User: How does a helical minibinder grip a site made of loops, where greasy side chains lie among hydroxyl groups and exposed backbone? The target is a thioesterase domain-containing protein from Actinomycetes.

Target sequence: MSIDVTDGVVTRQRVYLDDLDGFGVLHHAGYAVLFDRAVIDYWLEAGWKPDPRESVQVVRELTITYHAPIVGMCDVDVHFWVERAGRTSVTYRFEVLSTTHAVRHAEGSRVLVNLDPDSLRPVPLTDTMWEIAGPLLGRGVARPES

Starting binder: SLAQAIAATQRIIAELRQQLSNYQGEIKRLKRHIKRVKEKLKREGSPETAFELAEGQAFLQQVKEQTEEIKKEIPEAEAKLAELQAQ

This is the structural model for those sequences.
């Protein structure tokens, strides 16, 4: 009946009036925003202090499949985990669920690449980043060996 | 616990009924929109208006399909609730 969210984490997010289009439906880009906010909330809660002079992360790829539309203002749960842990990149999987987890609104993936802020070349994620990412690692996914 | 399972199933049913109501309202709004776009297309047969009509019709079909899925899910959840309450 409800969707299994055992792996990774679940972060409650809110759809606000200004996220809706003229039909009262969440704009398709709004799903990416909900996911991004959920990831940011997790990292800030874990104590990560973003400093663009120390590290820069960029999105290389984002894929979203839309299922049941979100109509009206509501709360949703964003369930996400790390599907692939590369040396310089992280692939997230995510789904946007109703708060009972009975309805899947959307699902997708996002590839994030860690860059050196001066050279903008891909560089490995730090030990601190991997320590924070530990609870996000999907079943059978291990951080890369240095 | 059994009591927690009953409460959780009741929350699912309430959510599905709310979503059904929301989707039914959205269908009405989409039908009004499609009507307006069809009228605009008669006045101004532009490619942009034709694309807007096609997008609206596709989205209306998607919402209708999801509405039918919700309609199937409600009795399934109600049957699960009855099963739990009989324990």
């Amino acid at each position: 009946m409800s969707i299994d969210v055992t792996d990774g984490v679940v972060t409650r997010q809110r759809v606000y009036l200004d996220d809706l289009d003229g039909f009262g439906v969440l704009h398709h880009a709004g799903y990416a925003v909900l996911f991004d906010r959920a990831v940011i909330d997790y990292w800030l809660e874990a104590g990560w202090k973003p400093d663009p002079r120390e590290s820069v992360q960029v999105v290389r790829e984002l894929t979203i499949t839309y299922h049941a539309p979100i109509v009206g203002m509501c709360d949703v749960d964003v369930h996400f985990w790390v599907e692939r842990a590369g040396r310089t990149s992280v692939t997230y999987r995510f789904e946007v669920l109703s708060t009972t987890h009975a309805v899947r609104h959307a699902e997708g993936s996002r590839v994030l690449v860690n860059l050196d802020p001066d050279s903008l070349r891909p560089v490995p994620l730090t030990d601190t980043m991997w320590e924070i990412a530990g609870p996000l690692l999907g079943r059978g996914v291990a951080r890369p060996e240095s | 616990s059994l009591a927690q399972a009953i409460a959780a199933t009741q929350r699912i049913i309430a959510e599905l009924r709310q979503q059904l109501s929301n989707y039914q309202g959205e269908i009405k709004r989409l039908k009004r929109h499609i009507k307006r776009v069809k009228e605009k297309l008669k006045r101004e047969g532009s490619p942009e208006t034709a694309f807007e009509l096609a997008e609206g019709q596709a989205f209306l079909q998607q919402v209708k399909e999801q509405t039918e899925e919700i309609k199937k899910e409600i009795p399934e959840a109600e049957a699960k609730l009855a099963e739990l309450q009989a324990q």

Reply: It has to cover nonpolar surface while giving partners to the polar groups it shields from water. Every structure and outcome discussed here comes from computation, not from measurement.

User: With the starting binder as the working design, what does p.Glu15Tyr do in its first helix?

Reply: Predicted binding is far weaker. The binder's Glu15 hydrogen-bonds to target Ser98 and Thr100, including the latter's backbone. The tyrosine candidate cannot be placed reliably, so its contacts are unknown, but a bulky neutral ring is probably a poor substitute for a carboxylate among these donors. Glu15 stays.

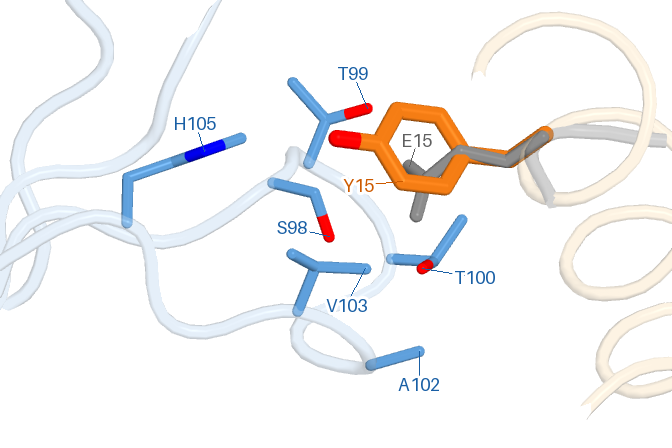
The p.Glu15Tyr candidate is laid onto the working design's pose near target Ser98, Thr99 and Thr100, with the old side chain gray, the new one orange and target residues blue. In every panel, a dashed line is a polar contact in that particular model; a bond that most other predictions lack is treated as absent in the text.

User: What about p.Glu15His?

Reply: This candidate also ranks far lower and is set aside. Again, no trustworthy arrangement of the complex emerges. Histidine can form hydrogen bonds, but it presumably lacks the charge and geometry with which glutamate engages target Ser98 and Thr100.

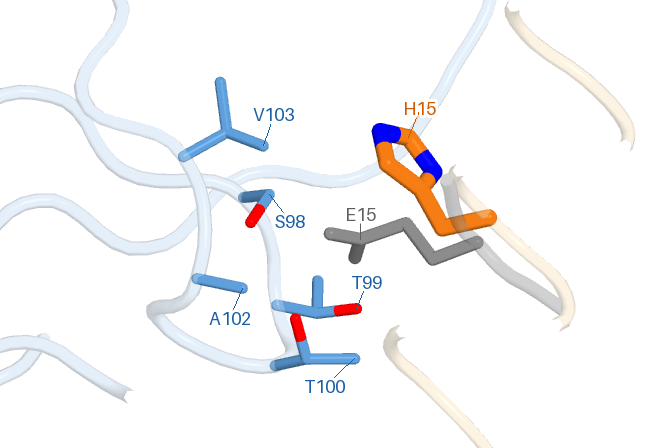
The p.Glu15His candidate is overlaid on the working design's pose beside target Ser98, Thr99 and Thr100.

User: Further along that helix, how does p.Glu26Leu fare?

Reply: It is predicted to be helpful and enters the working design. Glu26 lies against target Phe23, Val25 and Val71, whereas leucine rests only on Val25. The benefit may come from removing a charge that is costly to bury in a hydrophobic patch.

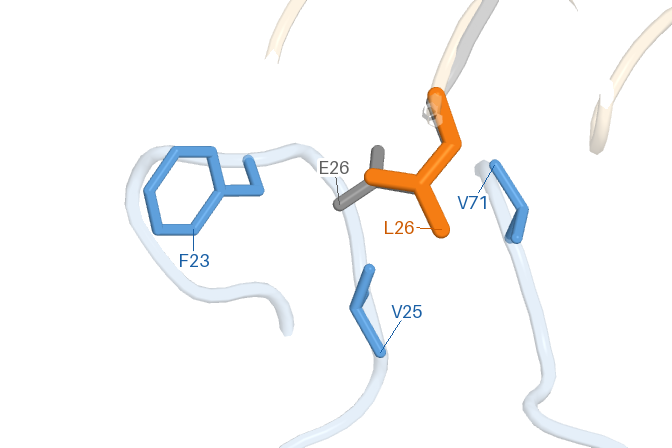
The mutation p.Glu26Leu is shown with target Phe23, Val25 and Val71.

User: And p.Ile12Asp, earlier in the same helix?

Reply: By the model, this candidate is much less likely to bind, so Ile12 stays. Isoleucine nestles against target Met1, Thr100 and Ala102, while aspartate only grazes Thr100. The binder's Glu15 also loses hydrogen bonds to target Ser98 and Thr100, suggesting that nonpolar packing here supports the polar contacts one turn away.

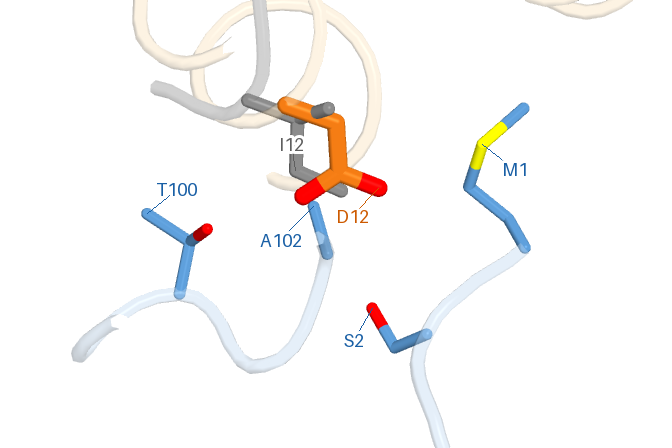
The mutation p.Ile12Asp appears beside target Met1, Thr100 and Ala102.

User: What happens with p.Glu73Met in the second helix?

Reply: It is predicted to stabilize the complex and is carried forward. Glu73 has no persistent partner on the target, but methionine reaches target Ala102. Its long, flexible side chain plausibly covers a small nonpolar surface that suits a carboxylate poorly.

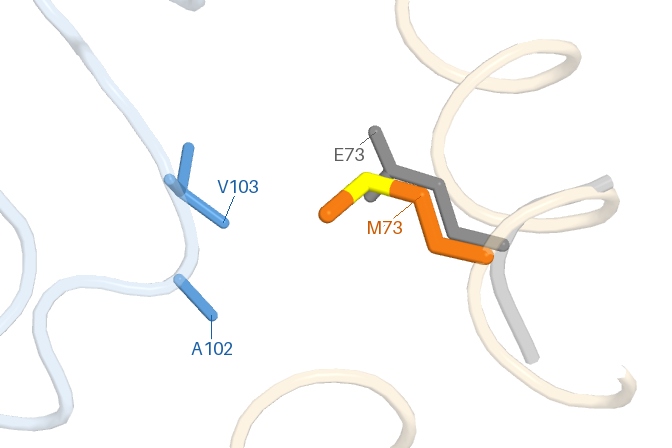
The mutation p.Glu73Met is drawn with target Ala102 and Val103.

User: Back in the first helix, how does p.Gln19Ile compare?

Reply: It ranks higher and joins the working design. Both side chains contact target Val103, but isoleucine is probably the better match for a valine. The binder's Glu15 also gains contact with target Ser98 and a hydrogen bond to Thr99, and binder Leu26 meets target Val71, although binder Lys80 leaves target Met1. Some of the gain may therefore come from how the whole helix sits.

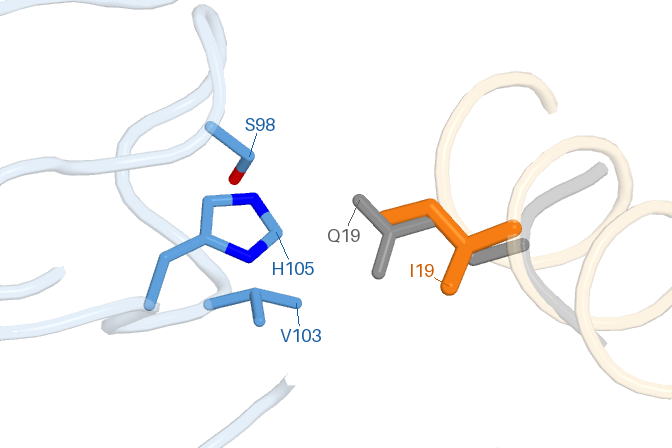
The mutation p.Gln19Ile is shown near target Ser98, Val103 and His105.

User: What does p.Leu16Val do, one turn away?

Reply: Predicted binding is about the same, and Leu16 stays. Either residue only brushes target Val103, which may be why shortening the side chain matters little. A new contact between binder Met73 and that valine brings no clear advantage.

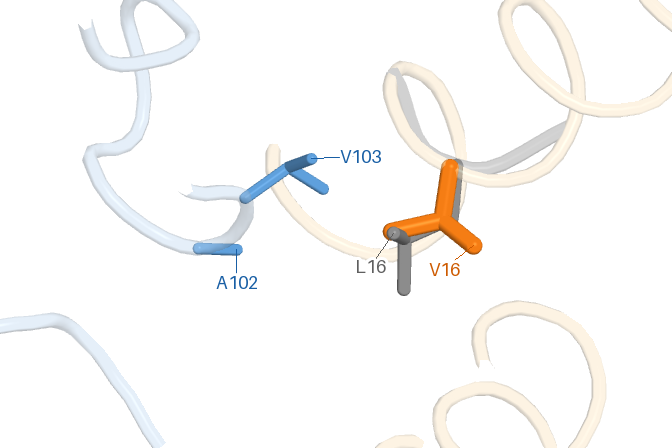
The mutation p.Leu16Val appears with target Ala102 and Val103.

User: And p.His33Phe, toward the far end of the first helix?

Reply: It is predicted to be harmless, with no gain to carry forward. Both rings lean against target Phe23, so histidine seems to supply already what phenylalanine offers there.

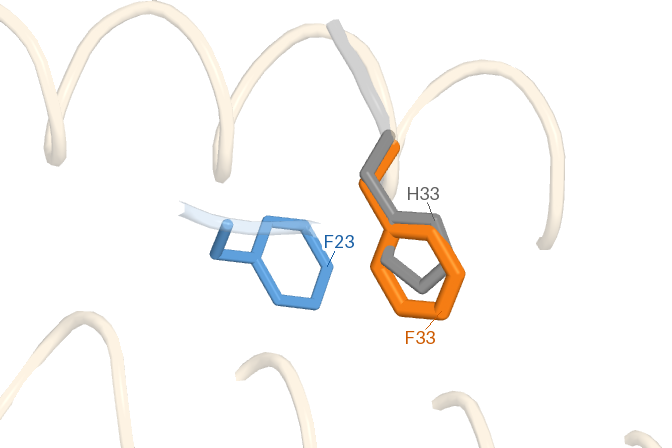
The mutation p.His33Phe is drawn beside target Phe23.

User: How about p.Tyr23Trp, in the middle of that helix?

Reply: It is predicted to be harmful, so Tyr23 remains. Tryptophan preserves tyrosine's contacts with target Pro69 and Val71 and its hydrogen bond to the Pro69 backbone, and it adds target Ala68. Binder Gln66 gains a hydrogen bond to the backbone of target His67, while binder Ile12 loses target Ala102. The larger ring may shift the binder, but these contacts do not clearly explain the decline.

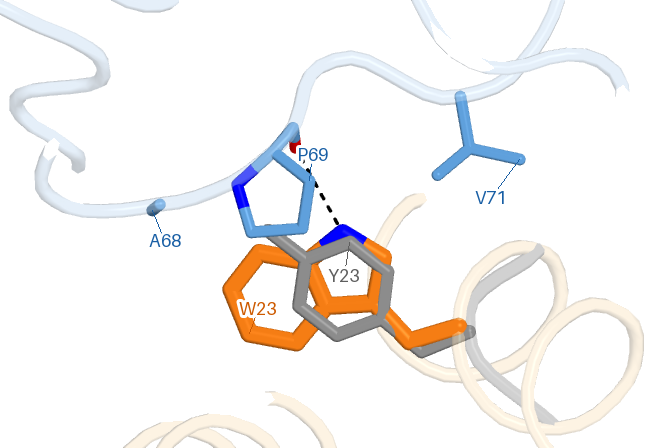
The mutation p.Tyr23Trp is shown with target Ala68, Pro69 and Val71.

User: What comes of p.Glu76Phe in the second helix?

Reply: The candidate ranks about level with the working design and is not adopted. Phenylalanine, like glutamate, only skims target Met1, so it probably buries little surface. Binder Ile70 and Lys80 pick up contacts with target Val103 and Met1, respectively, without evident benefit.

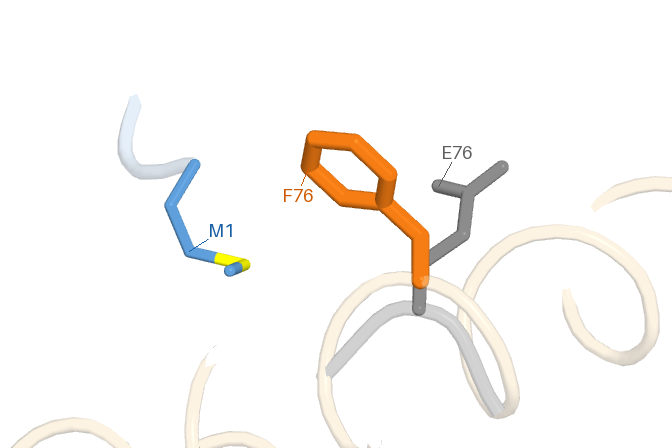
The mutation p.Glu76Phe appears near target Met1.

User: How does the current working design respond to p.Glu15Phe?

Reply: The mutation is predicted to destabilize the complex severely and is dropped. Glu15 now hydrogen-bonds to target Ser98, Thr99 and Thr100, including the backbone of both threonines. The model finds no dependable placement for the phenylalanine candidate. As with tyrosine and histidine, the likely cause is that the ring cannot reproduce the carboxylate's network.

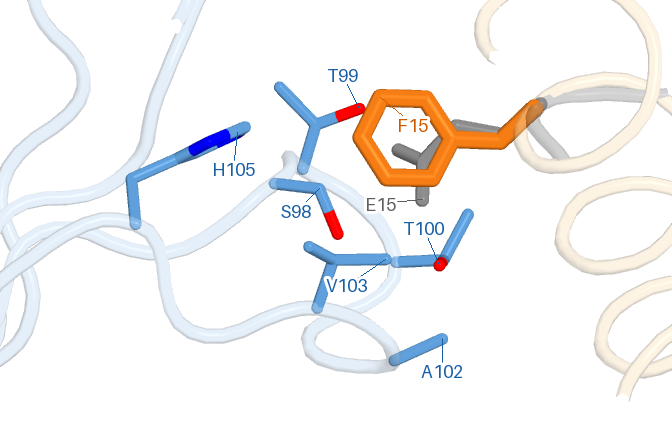
The p.Glu15Phe candidate is laid onto the working design's pose near target Ser98, Thr99 and Thr100.

User: What about p.Ile19Asn?

Reply: Predicted binding is weaker, and Ile19 is retained. Isoleucine sits against target Val103, which asparagine hardly reaches. Binder Glu15 also loses its packing against target Ser98 and its hydrogen bonding to Thr99. With both glutamine and asparagine ranking below isoleucine, a nonpolar side chain here appears to help seat the neighboring glutamate.

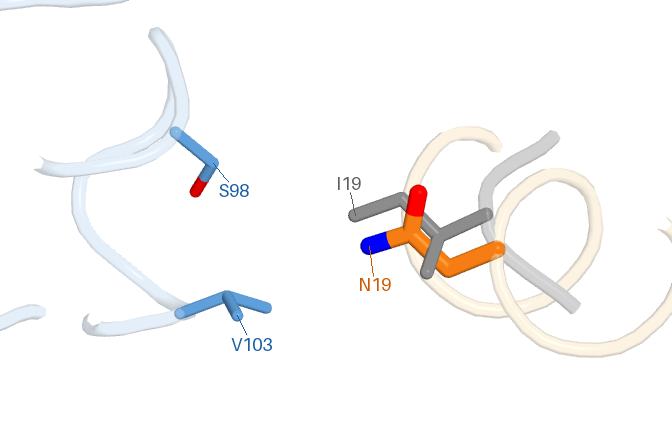
The mutation p.Ile19Asn is drawn with target Ser98 and Val103.

User: And p.Lys28Pro, within the first helix?

Reply: By the model, it is about equally likely to bind, and Lys28 stays. Neither residue makes lasting contact with the target. Binder Leu26 trades target Val71 for Phe23, and binder Arg29 gains a hydrogen bond to the backbone of target Gly22. Proline usually strains a helix, so this tolerance deserves caution.

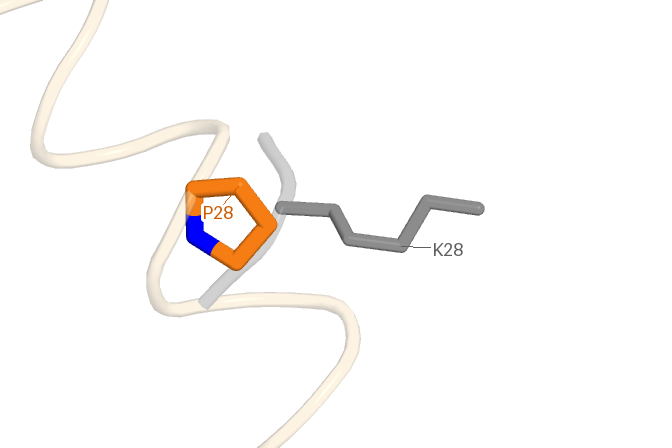
The mutation p.Lys28Pro is shown with no target residue close enough to draw.

User: What does p.Phe59Tyr do in the second helix?

Reply: Predicted binding is essentially unchanged, so Phe59 is kept. Phenylalanine rests on target Val25, while tyrosine makes only glancing contact. New contacts may compensate: binder Leu26, Ile70 and Lys80 meet target Phe23, Val103 and Met1, respectively.

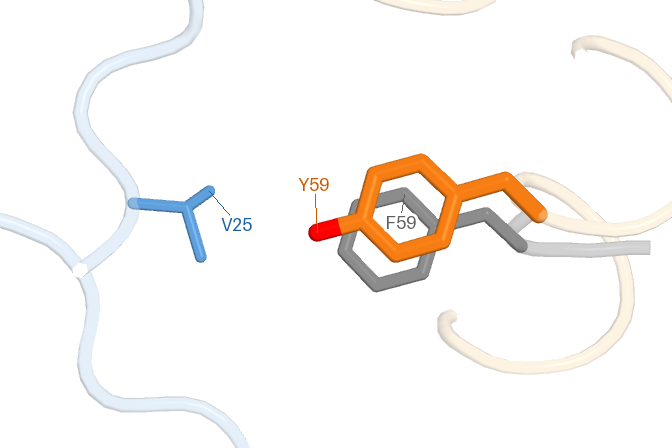
The mutation p.Phe59Tyr appears beside target Val25.

User: How does p.Ala77Val fare, later in that helix?

Reply: It is predicted to be harmless but is not taken up. Both side chains touch target Met1, and binder Ile12 loses contact with target Ala102. There seems to be room for the extra bulk, though no reward for it.

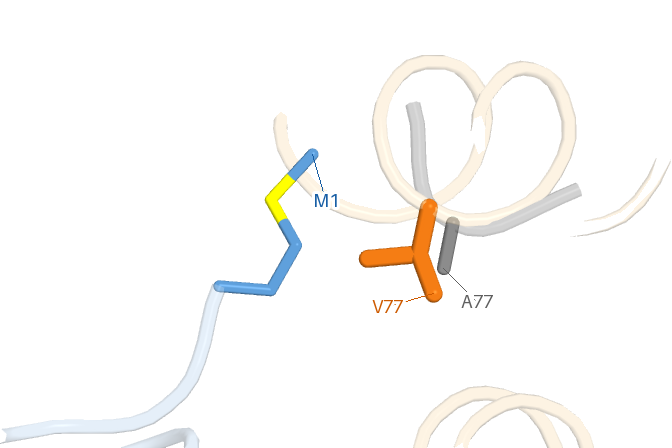
The mutation p.Ala77Val is drawn with target Met1.

User: And p.Leu30Tyr in the first helix?

Reply: It ranks about the same, leaving the working design unchanged. Tyrosine takes over leucine's contact with target Phe23, while binder Arg29 stops packing against that ring. Either an aliphatic or an aromatic side chain apparently serves here.

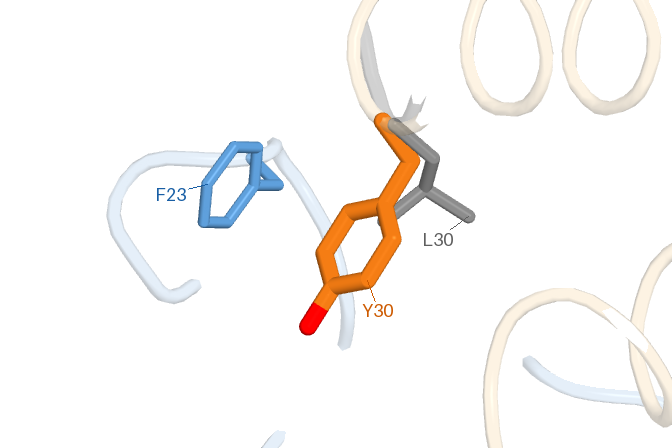
The mutation p.Leu30Tyr is shown beside target Phe23.

User: Which design comes out best overall?

Reply: It is the working design carrying p.Gln19Ile, p.Glu26Leu and p.Glu73Met. It ranks far higher than the start, and its interface is predicted with confidence.

Final binder: SLAQAIAATQRIIAELRQILSNYQGLIKRLKRHIKRVKEKLKREGSPETAFELAEGQAFLQQVKEQTEEIKKMIPEAEAKLAELQAQ

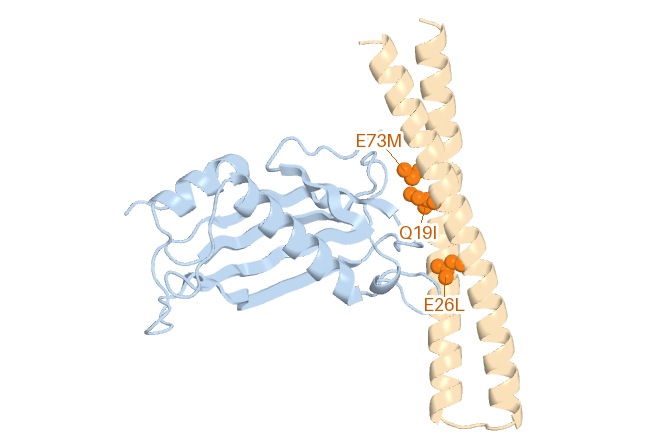
The whole final complex shows the target in pale blue and the binder in pale orange, with side chains that differ from the start as orange spheres.

User: What does this target want from a binder?

Reply: The predictions favor a polar anchor flanked by nonpolar packing. The anchor is binder Glu15, whose carboxylate engages the target loop from Ser98 to Thr100. On either side, binder Ile12 covers target Met1, Thr100 and Ala102, and binder Ile19 meets target Val103. Hydrophobic residues are also favored over glutamate at binder position 26, where leucine faces target Val25 and Val71, and at position 73, where methionine reaches target Ala102. At binder position 23, tyrosine is preferred to tryptophan against target Pro69 and Val71.

Binder positions 16, 28, 30, 33, 59, 76 and 77 each tolerate the one replacement tried, without predicted gain. The predictions argue against rings at position 15 and short polar or charged side chains at positions 12 and 19. They also caution against adding bulk merely to make more contacts, since the chemical match appears to matter more.